# Substitutions in a nanobody against a Planctomycetia PIN domain protein

The target was a PIN domain-containing protein from Planctomycetia.

Target sequence: MNWSLIDPGVIRTWIICETGSRWLAAVRRFGPEMFPTDLIPKVASARQDEILATLNLSEPSIVLREVRRDSLAAHCDSLARSTASDPQTLQIIACHQLTLREQWCLTPFPVAAMIQHPEELPRLTHMIHLHFARWTQSID

Starting nanobody, numbered sequentially along the chain: EVQLVESGGGLVQAGGSLRLFCAASGFVSDDDDVAWLRQAPGKRREWVALIGADGFAQYADSVKDRFTISRDNAKNTVSLQMNSLKPEDTAIYFCARITVSNRILWGQGTQVTVSS

A model of the two together, with the target as the first chain:
């Protein structure tokens, strides 16, 4: 017998916005290491204009954004809208060949990390666990 | 209303193998992700494996290289092949279908007992 059609305490979603599939592949490779064992890891891709519509506000999520010079302004607009309405979402920036000046344009937003290479993802494991632990206790 | 029914559980000696099946009683979307979870007595439920709509499989470290999840969308079934079973694998195993909106449809569970 099916006891629940909605269980927002068990699913944790990565939303990957990138050109190509480099970051999706990395999250799939490192994902099991970065998730607590009592949570179901789910990974989805989204175009930049789909990120907000893809978010489920009843569940904690991580959004990883590959930001290029030509997409910087669009991500800033999206981040401004996200920070006003979604404290359950951890924002991670994957910088693609951004200068330090370009990276500083992102600092006004509550971005949890800015990284450049997929091999840096495991270094974020503690931050991710803290984020999910905070929201897990609110389900009680 | 659609129900998930697990089968294939039972008693097996350590080192043995079992194959679990999860079947839907009605229509389900090929876009659903499907996961297996397990719960041993007195322990927290833990995720075991997930197979995405695109066929990509992920596994918990504790079962990696021993368990294989696969799906057959034509039959609306998902299976979990469990090899090299250990007493620590003893648990009730649940399948779950996860919609694109993250709603979860749970099965009732099937008991797996691995004797030493």
């Amino acid at each position: 017998m099916n006891w629940s059609l909605i269980d927002p305490g068990v699913i944790r979603t990565w939303i990957i916005c990138e050109t190509g599939s480099r970051w999706l592949a990395a999250v799939r490779r490192f994902g099991p290491e970065m998730f607590p064992t009592d949570l179901i890891p789910k990974v989805a891709s989204a175009r930049q204009d789909e990120i907000l519509a893809t978010l489920n506000l009843s569940e904690p999520s991580i959004v990883l954004r590959e930001v290029r010079r030509d997409s910087l302004a669009a991500h800033c607009d999206s981040l401004a809208r996200s920070t006003a309405s979604d404290p359950q979402t951890l924002q991670i920036i994957a910088c693609h060949q951004l200068t330090l000046r370009e990276q500083w344009c992102l600092t006004p937003f509550p971005v949890a990390a800015m990284i450049q290479h997929p091999e840096e993802l495991p270094r974020l494991t503690h931050m991710i666990h803290l984020h999910f632990a905070r929201w897990t206790q609110s389900i009680d | 209303e659609v129900q998930l029914v697990e089968s294939g559980g039972g008693l097996v000696q350590a080192g043995g193998s079992l194959r679990l099946f999860c079947a839907a009683s009605g229509f389900v979307s090929d876009d659903d992700d499907v996961a297996w979870l397990r719960q041993a007595p007195g322990k927290r439920r833990e995720w075991v494996a997930l197979i995405g709509a695109d066929g990509f499989a992920q596994y918990a470290d504790s079962v990696k290289d021993r368990f294989t999840i696969s799906r057959d969308n034509a039959k609306n079934t998902v299976s979990l092949q469990m090899n090299s079973l250990k007493p620590e694998d003893t648990a009730i195993y649940f399948c779950a279908r996860i919609t694109v909106s993250n709603r979860i449809l749970w099965g009732q569970g099937t008991q797996v007992t691995v004797s030493s």

All structures and effects on binding described here came from computational prediction, and none from laboratory measurement.

## CDR3 and the target's strands

The first mutant, N102->I in the binder's CDR3, was predicted to destabilize the complex. N102 had rested against target I11 and E59 and formed hydrogen bonds with T13, K42 and E59. The mutant could not be placed reliably, but an isoleucine side chain cannot make those bonds, which probably explained the loss. The starting design remained the template, the best design so far.

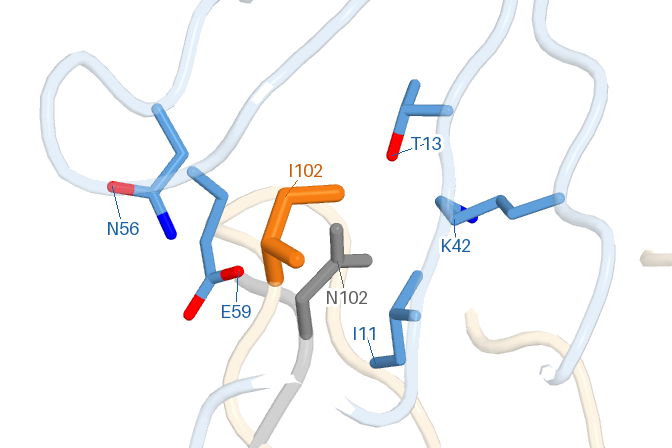
N102->I is shown with the old side chain in gray, the new one in orange, and target I11, T13, K42, N56 and E59 in blue. In every panel, a dashed line is a polar contact in that particular model; a bond that most other predictions lack is treated as absent in the text.

## CDR2 and neighboring CDR3 positions

L50->D, in CDR2, was predicted to be strongly deleterious. The leucine had lightly brushed target I40 and P41. No dependable binding mode emerged, possibly because a charge beside these nonpolar strand residues would lose its water without gaining a partner.

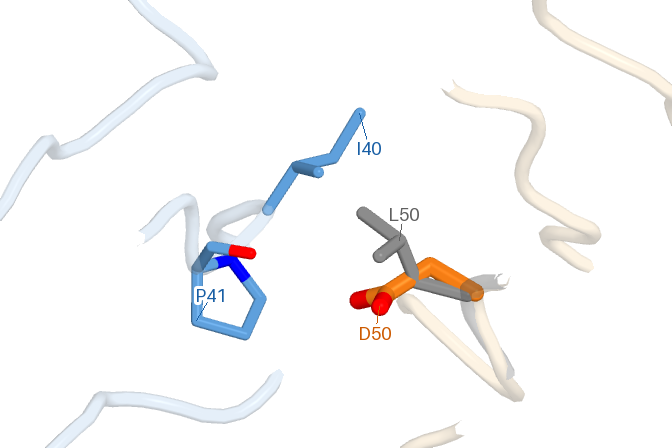
L50->D is overlaid on the template's pose beside target I40 and P41.

For D54->S/S101->N, the prediction was a large destabilization. In CDR2, D54 had formed a salt bridge with R28 on a target helix, while S101 in CDR3 had only grazed target N56. The mutant's placement was uncertain. Losing the charge pair seemed the likelier cause, although neither substitution was tested alone.

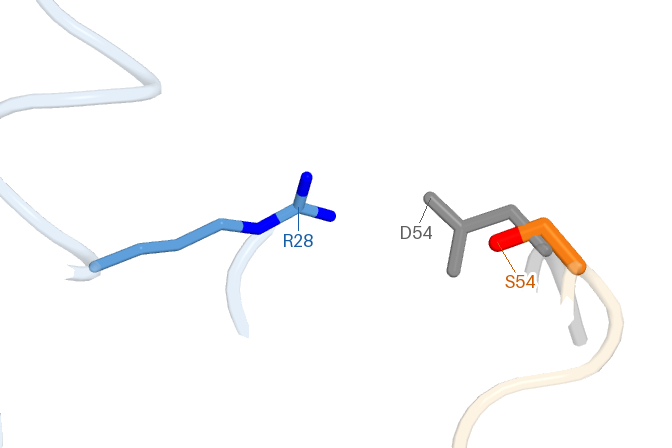
D54->S is shown beside target R28.

D54->T/T99->P was predicted to destabilize the complex severely. Threonine could not preserve the salt bridge to target R28. In CDR3, T99 had made a backbone hydrogen bond to target K42, and proline might have distorted that backbone. There was no trustworthy structure to distinguish these explanations.

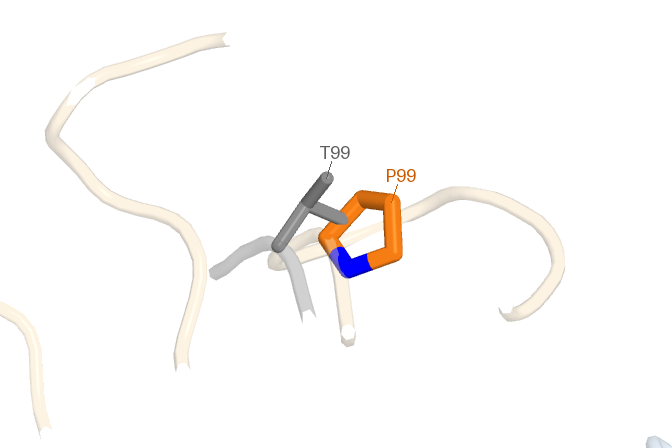
T99->P is shown with no target residue close enough to draw.

The pair Y59->F/N102->D was predicted to be deleterious. Binder Y59, in CDR2, had made only marginal contact with target P32, whereas N102 had hydrogen-bonded to target T13, K42 and E59. The new contacts were unresolved, but aspartate lacks the donor group of asparagine and might have repelled E59.

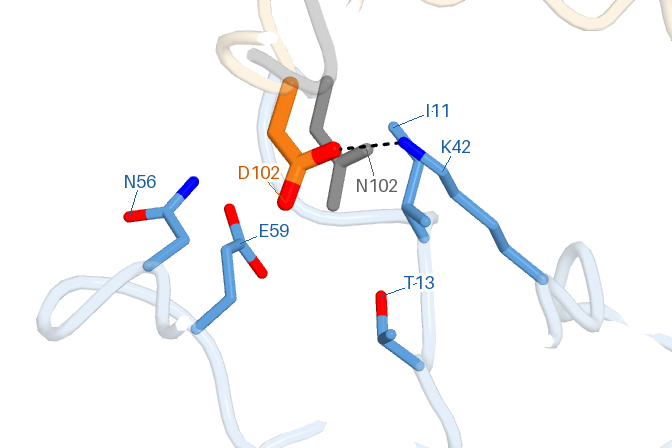
N102->D is shown among target I11, T13, K42, N56 and E59.

## Facing the helix around target R28 and P32

Q58->D, in CDR2, was predicted to be highly deleterious. The glutamine had just reached target R28, P32 and P41, and the mutant found no convincing fit. Despite the nearby arginine, a short, charged side chain apparently did not suit a site bordered by two prolines.

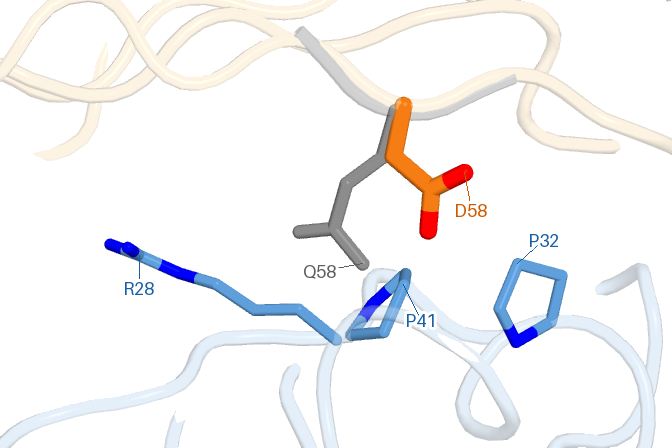
Q58->D is overlaid on the template's pose near target R28, P32 and P41.

Q58->I/Y59->V was predicted to stabilize the complex. I58 packed against target R28 and P32, which glutamine had scarcely reached, while V59 stayed at the fringe of P32. Framework W47 also gained packing against target F35 and T37 and a hydrogen bond to the P36 backbone. Nonpolar contact at position 58 was a plausible reason, but the gain belonged to the pair. This mutant became the template.

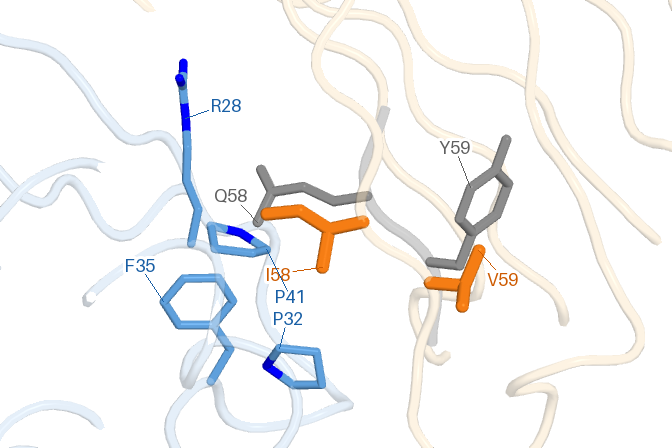
Q58->I/Y59->V is shown with target R28, P32, F35 and P41.

With F56->E/I104->V, a large destabilization was predicted, so the template stood. F56 in CDR2 had lain against target R28, and I104 in CDR3 against target I11. Although glutamate could in principle pair with arginine, no reliable arrangement appeared. Both substitutions removed nonpolar surface, and either might have mattered.

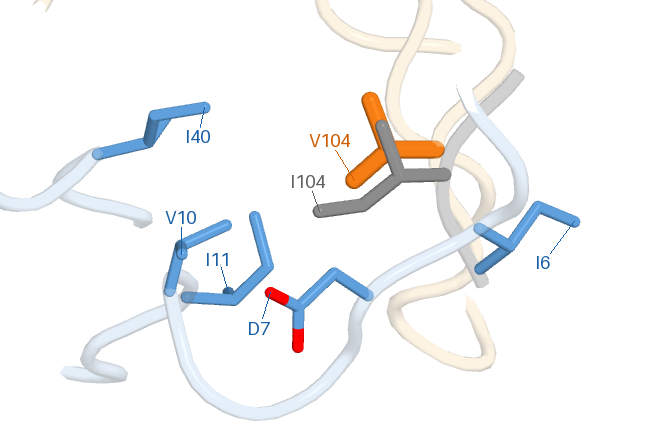
I104->V is shown with target I6, D7, V10, I11 and I40.

I58->Y/S101->R was predicted to be beneficial. Y58 kept the contacts with target R28 and P32 and added F35, as might be expected of a larger aromatic side chain. Binder position 101 merely exchanged a glancing contact with target N56 for one with K42. The ring offered the more visible explanation, though its effect was not isolated. Both substitutions entered the template.

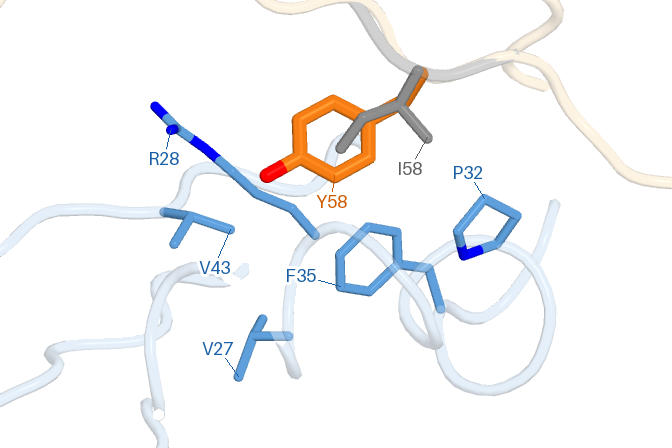
I58->Y is shown with target V27, R28, P32, F35 and V43.

## Polar positions in CDR2 and CDR3

D54->G/R103->E was predicted to destabilize the complex greatly. Glycine gave up the salt bridge to target R28 and made no lasting contact in its place. Position 103, in CDR3, had no consistent target partner before or after. This again suggested a role for D54, although the charge reversal could have acted indirectly.

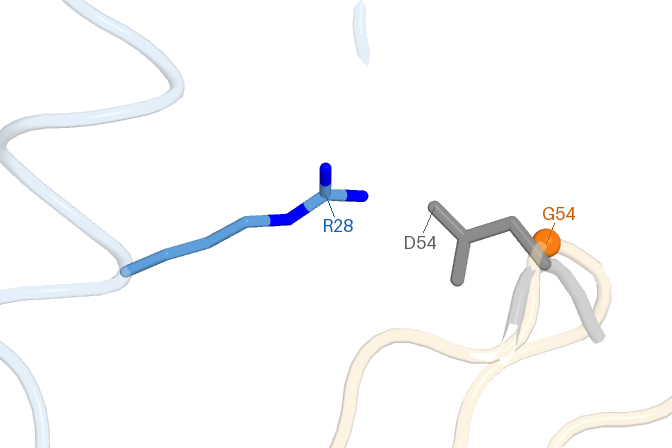
D54->G is shown beside target R28.

The CDR3 mutant N102->S/I104->N was predicted to be strongly deleterious. In the template, N102 had touched target I11 and hydrogen-bonded to K42 and E59, and the shorter serine kept none of this. N104 still met I11, but now set a polar amide against a hydrocarbon. The binder shifted, losing the backbone hydrogen bond from its V100 to target K42, along with packing of W47 on target P32 and W106 on target I40.

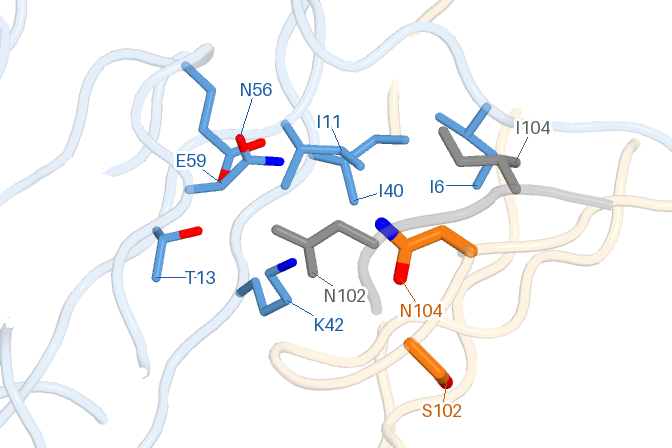
N102->S/I104->N is shown with target I6, I11, T13, I40, K42, N56 and E59.

## The CDR2 cluster around target R28

G52->A, a single substitution in CDR2, was predicted to stabilize the complex. Glycine had made no persistent contact, and alanine only skimmed target R28. Farther away, framework R45 gained packing against target W3 and V10, and framework W106 against W3. The local contact explained little, so the methyl group may have worked by restricting the loop's flexibility. A52 joined the template.

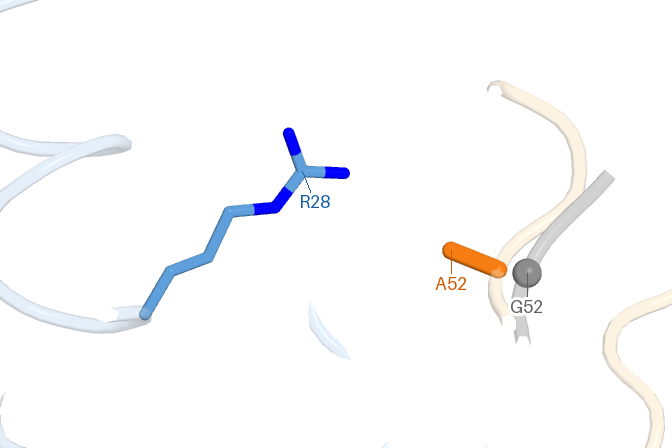
G52->A is shown beside target R28.

A large destabilization was predicted for F56->Y/Y58->Q. Y56 still lay against target R28 and added a hydrogen bond to its backbone. Q58, however, lost the tyrosine's packing with target R28 and F35 and only grazed P32 and P41. The binder moved, and although its W47 gained contacts with target L39 and I40, its R44 lost a salt bridge to target D38. The new contacts apparently did not repay these losses.

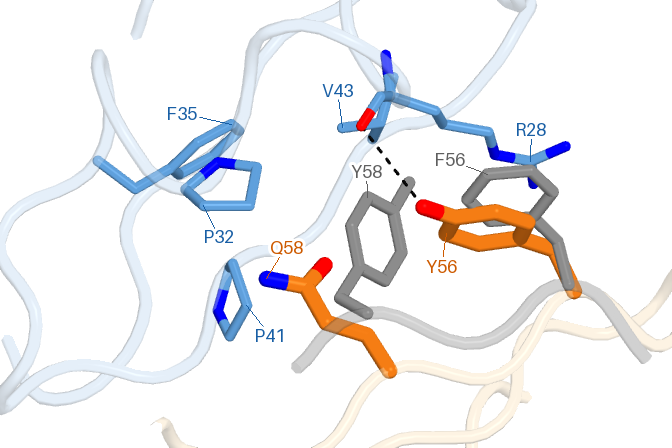
F56->Y/Y58->Q is shown with target R28, P32, F35, P41 and V43.

F56->H/R101->I was predicted to be severely deleterious. Histidine preserved the packing against target R28, while isoleucine lost a faint contact with target K42. These small local changes did not explain the outcome well. The binder also changed position, however, separating framework R45 from target W3 and V10, and framework F94 from W3.

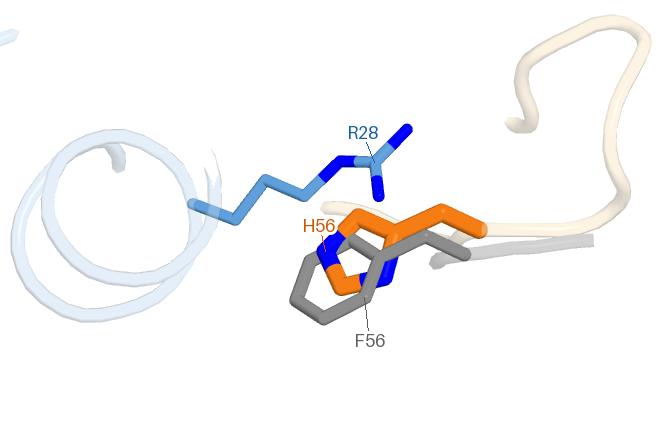
F56->H is shown beside target R28.

Y58->R/R101->T was predicted to destabilize the complex sharply, leaving the template unchanged. R58 traded packing against target R28 and F35 for a hydrogen bond to the R28 backbone and contact with P41. T101 lay loosely along target residues A53 to N56. Binder W47 gained contacts with target D38 and L39 but lost P32 and F35. A positive charge near R28 was perhaps a poor replacement for the ring, though T101 could have contributed.

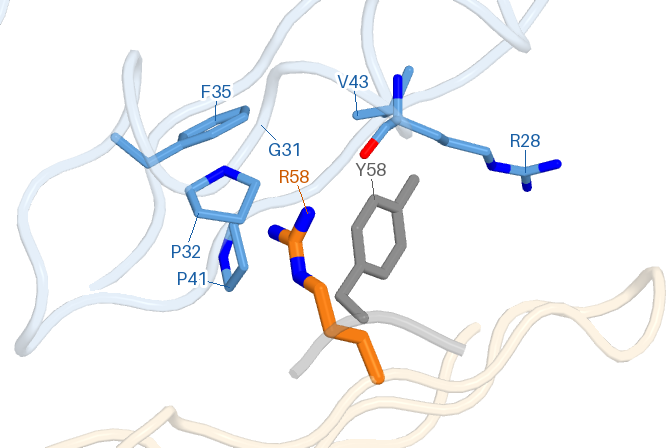
Y58->R is shown with target R28, G31, P32, F35, P41 and V43.

## The whole interface

The best design carried G52->A/Q58->Y/Y59->V/S101->R. Its interface was modelled with confidence, and the complex was predicted to be far more stable than the starting one.

Final sequence: EVQLVESGGGLVQAGGSLRLFCAASGFVSDDDDVAWLRQAPGKRREWVALIAADGFAYVADSVKDRFTISRDNAKNTVSLQMNSLKPEDTAIYFCARITVRNRILWGQGTQVTVSS

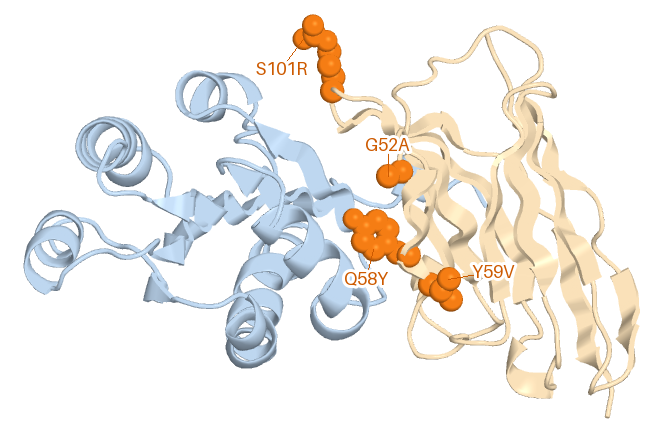
The final complex is shown with the target in pale blue, the binder in pale orange, and side chains that differ from the start as orange spheres.

Around the target's R28, P32 and F35, the predictions favored a binder with alanine at 52, aspartate at 54, phenylalanine at 56 and a broad packing surface at 58, where tyrosine appeared in the best design. Along the strands, they favored L50 against target P41, the amide of N102 bonding to target T13 and K42, and nonpolar I104 against target I11.

The framework also carried much of the modelled interface, although it was never varied. Aromatic W47 covered target P32, F35, T37 and P41, while F94 and W106 met target W3. Basic R44 and R45 paired with target D38 and D7, respectively.

The predictions most directly disfavored aspartate at binder positions 50 and 58 and isoleucine at 102. Paired substitutions also argued, less conclusively, against removing the charge at 54, replacing the rings at 56 and 58, or making 104 smaller or more polar.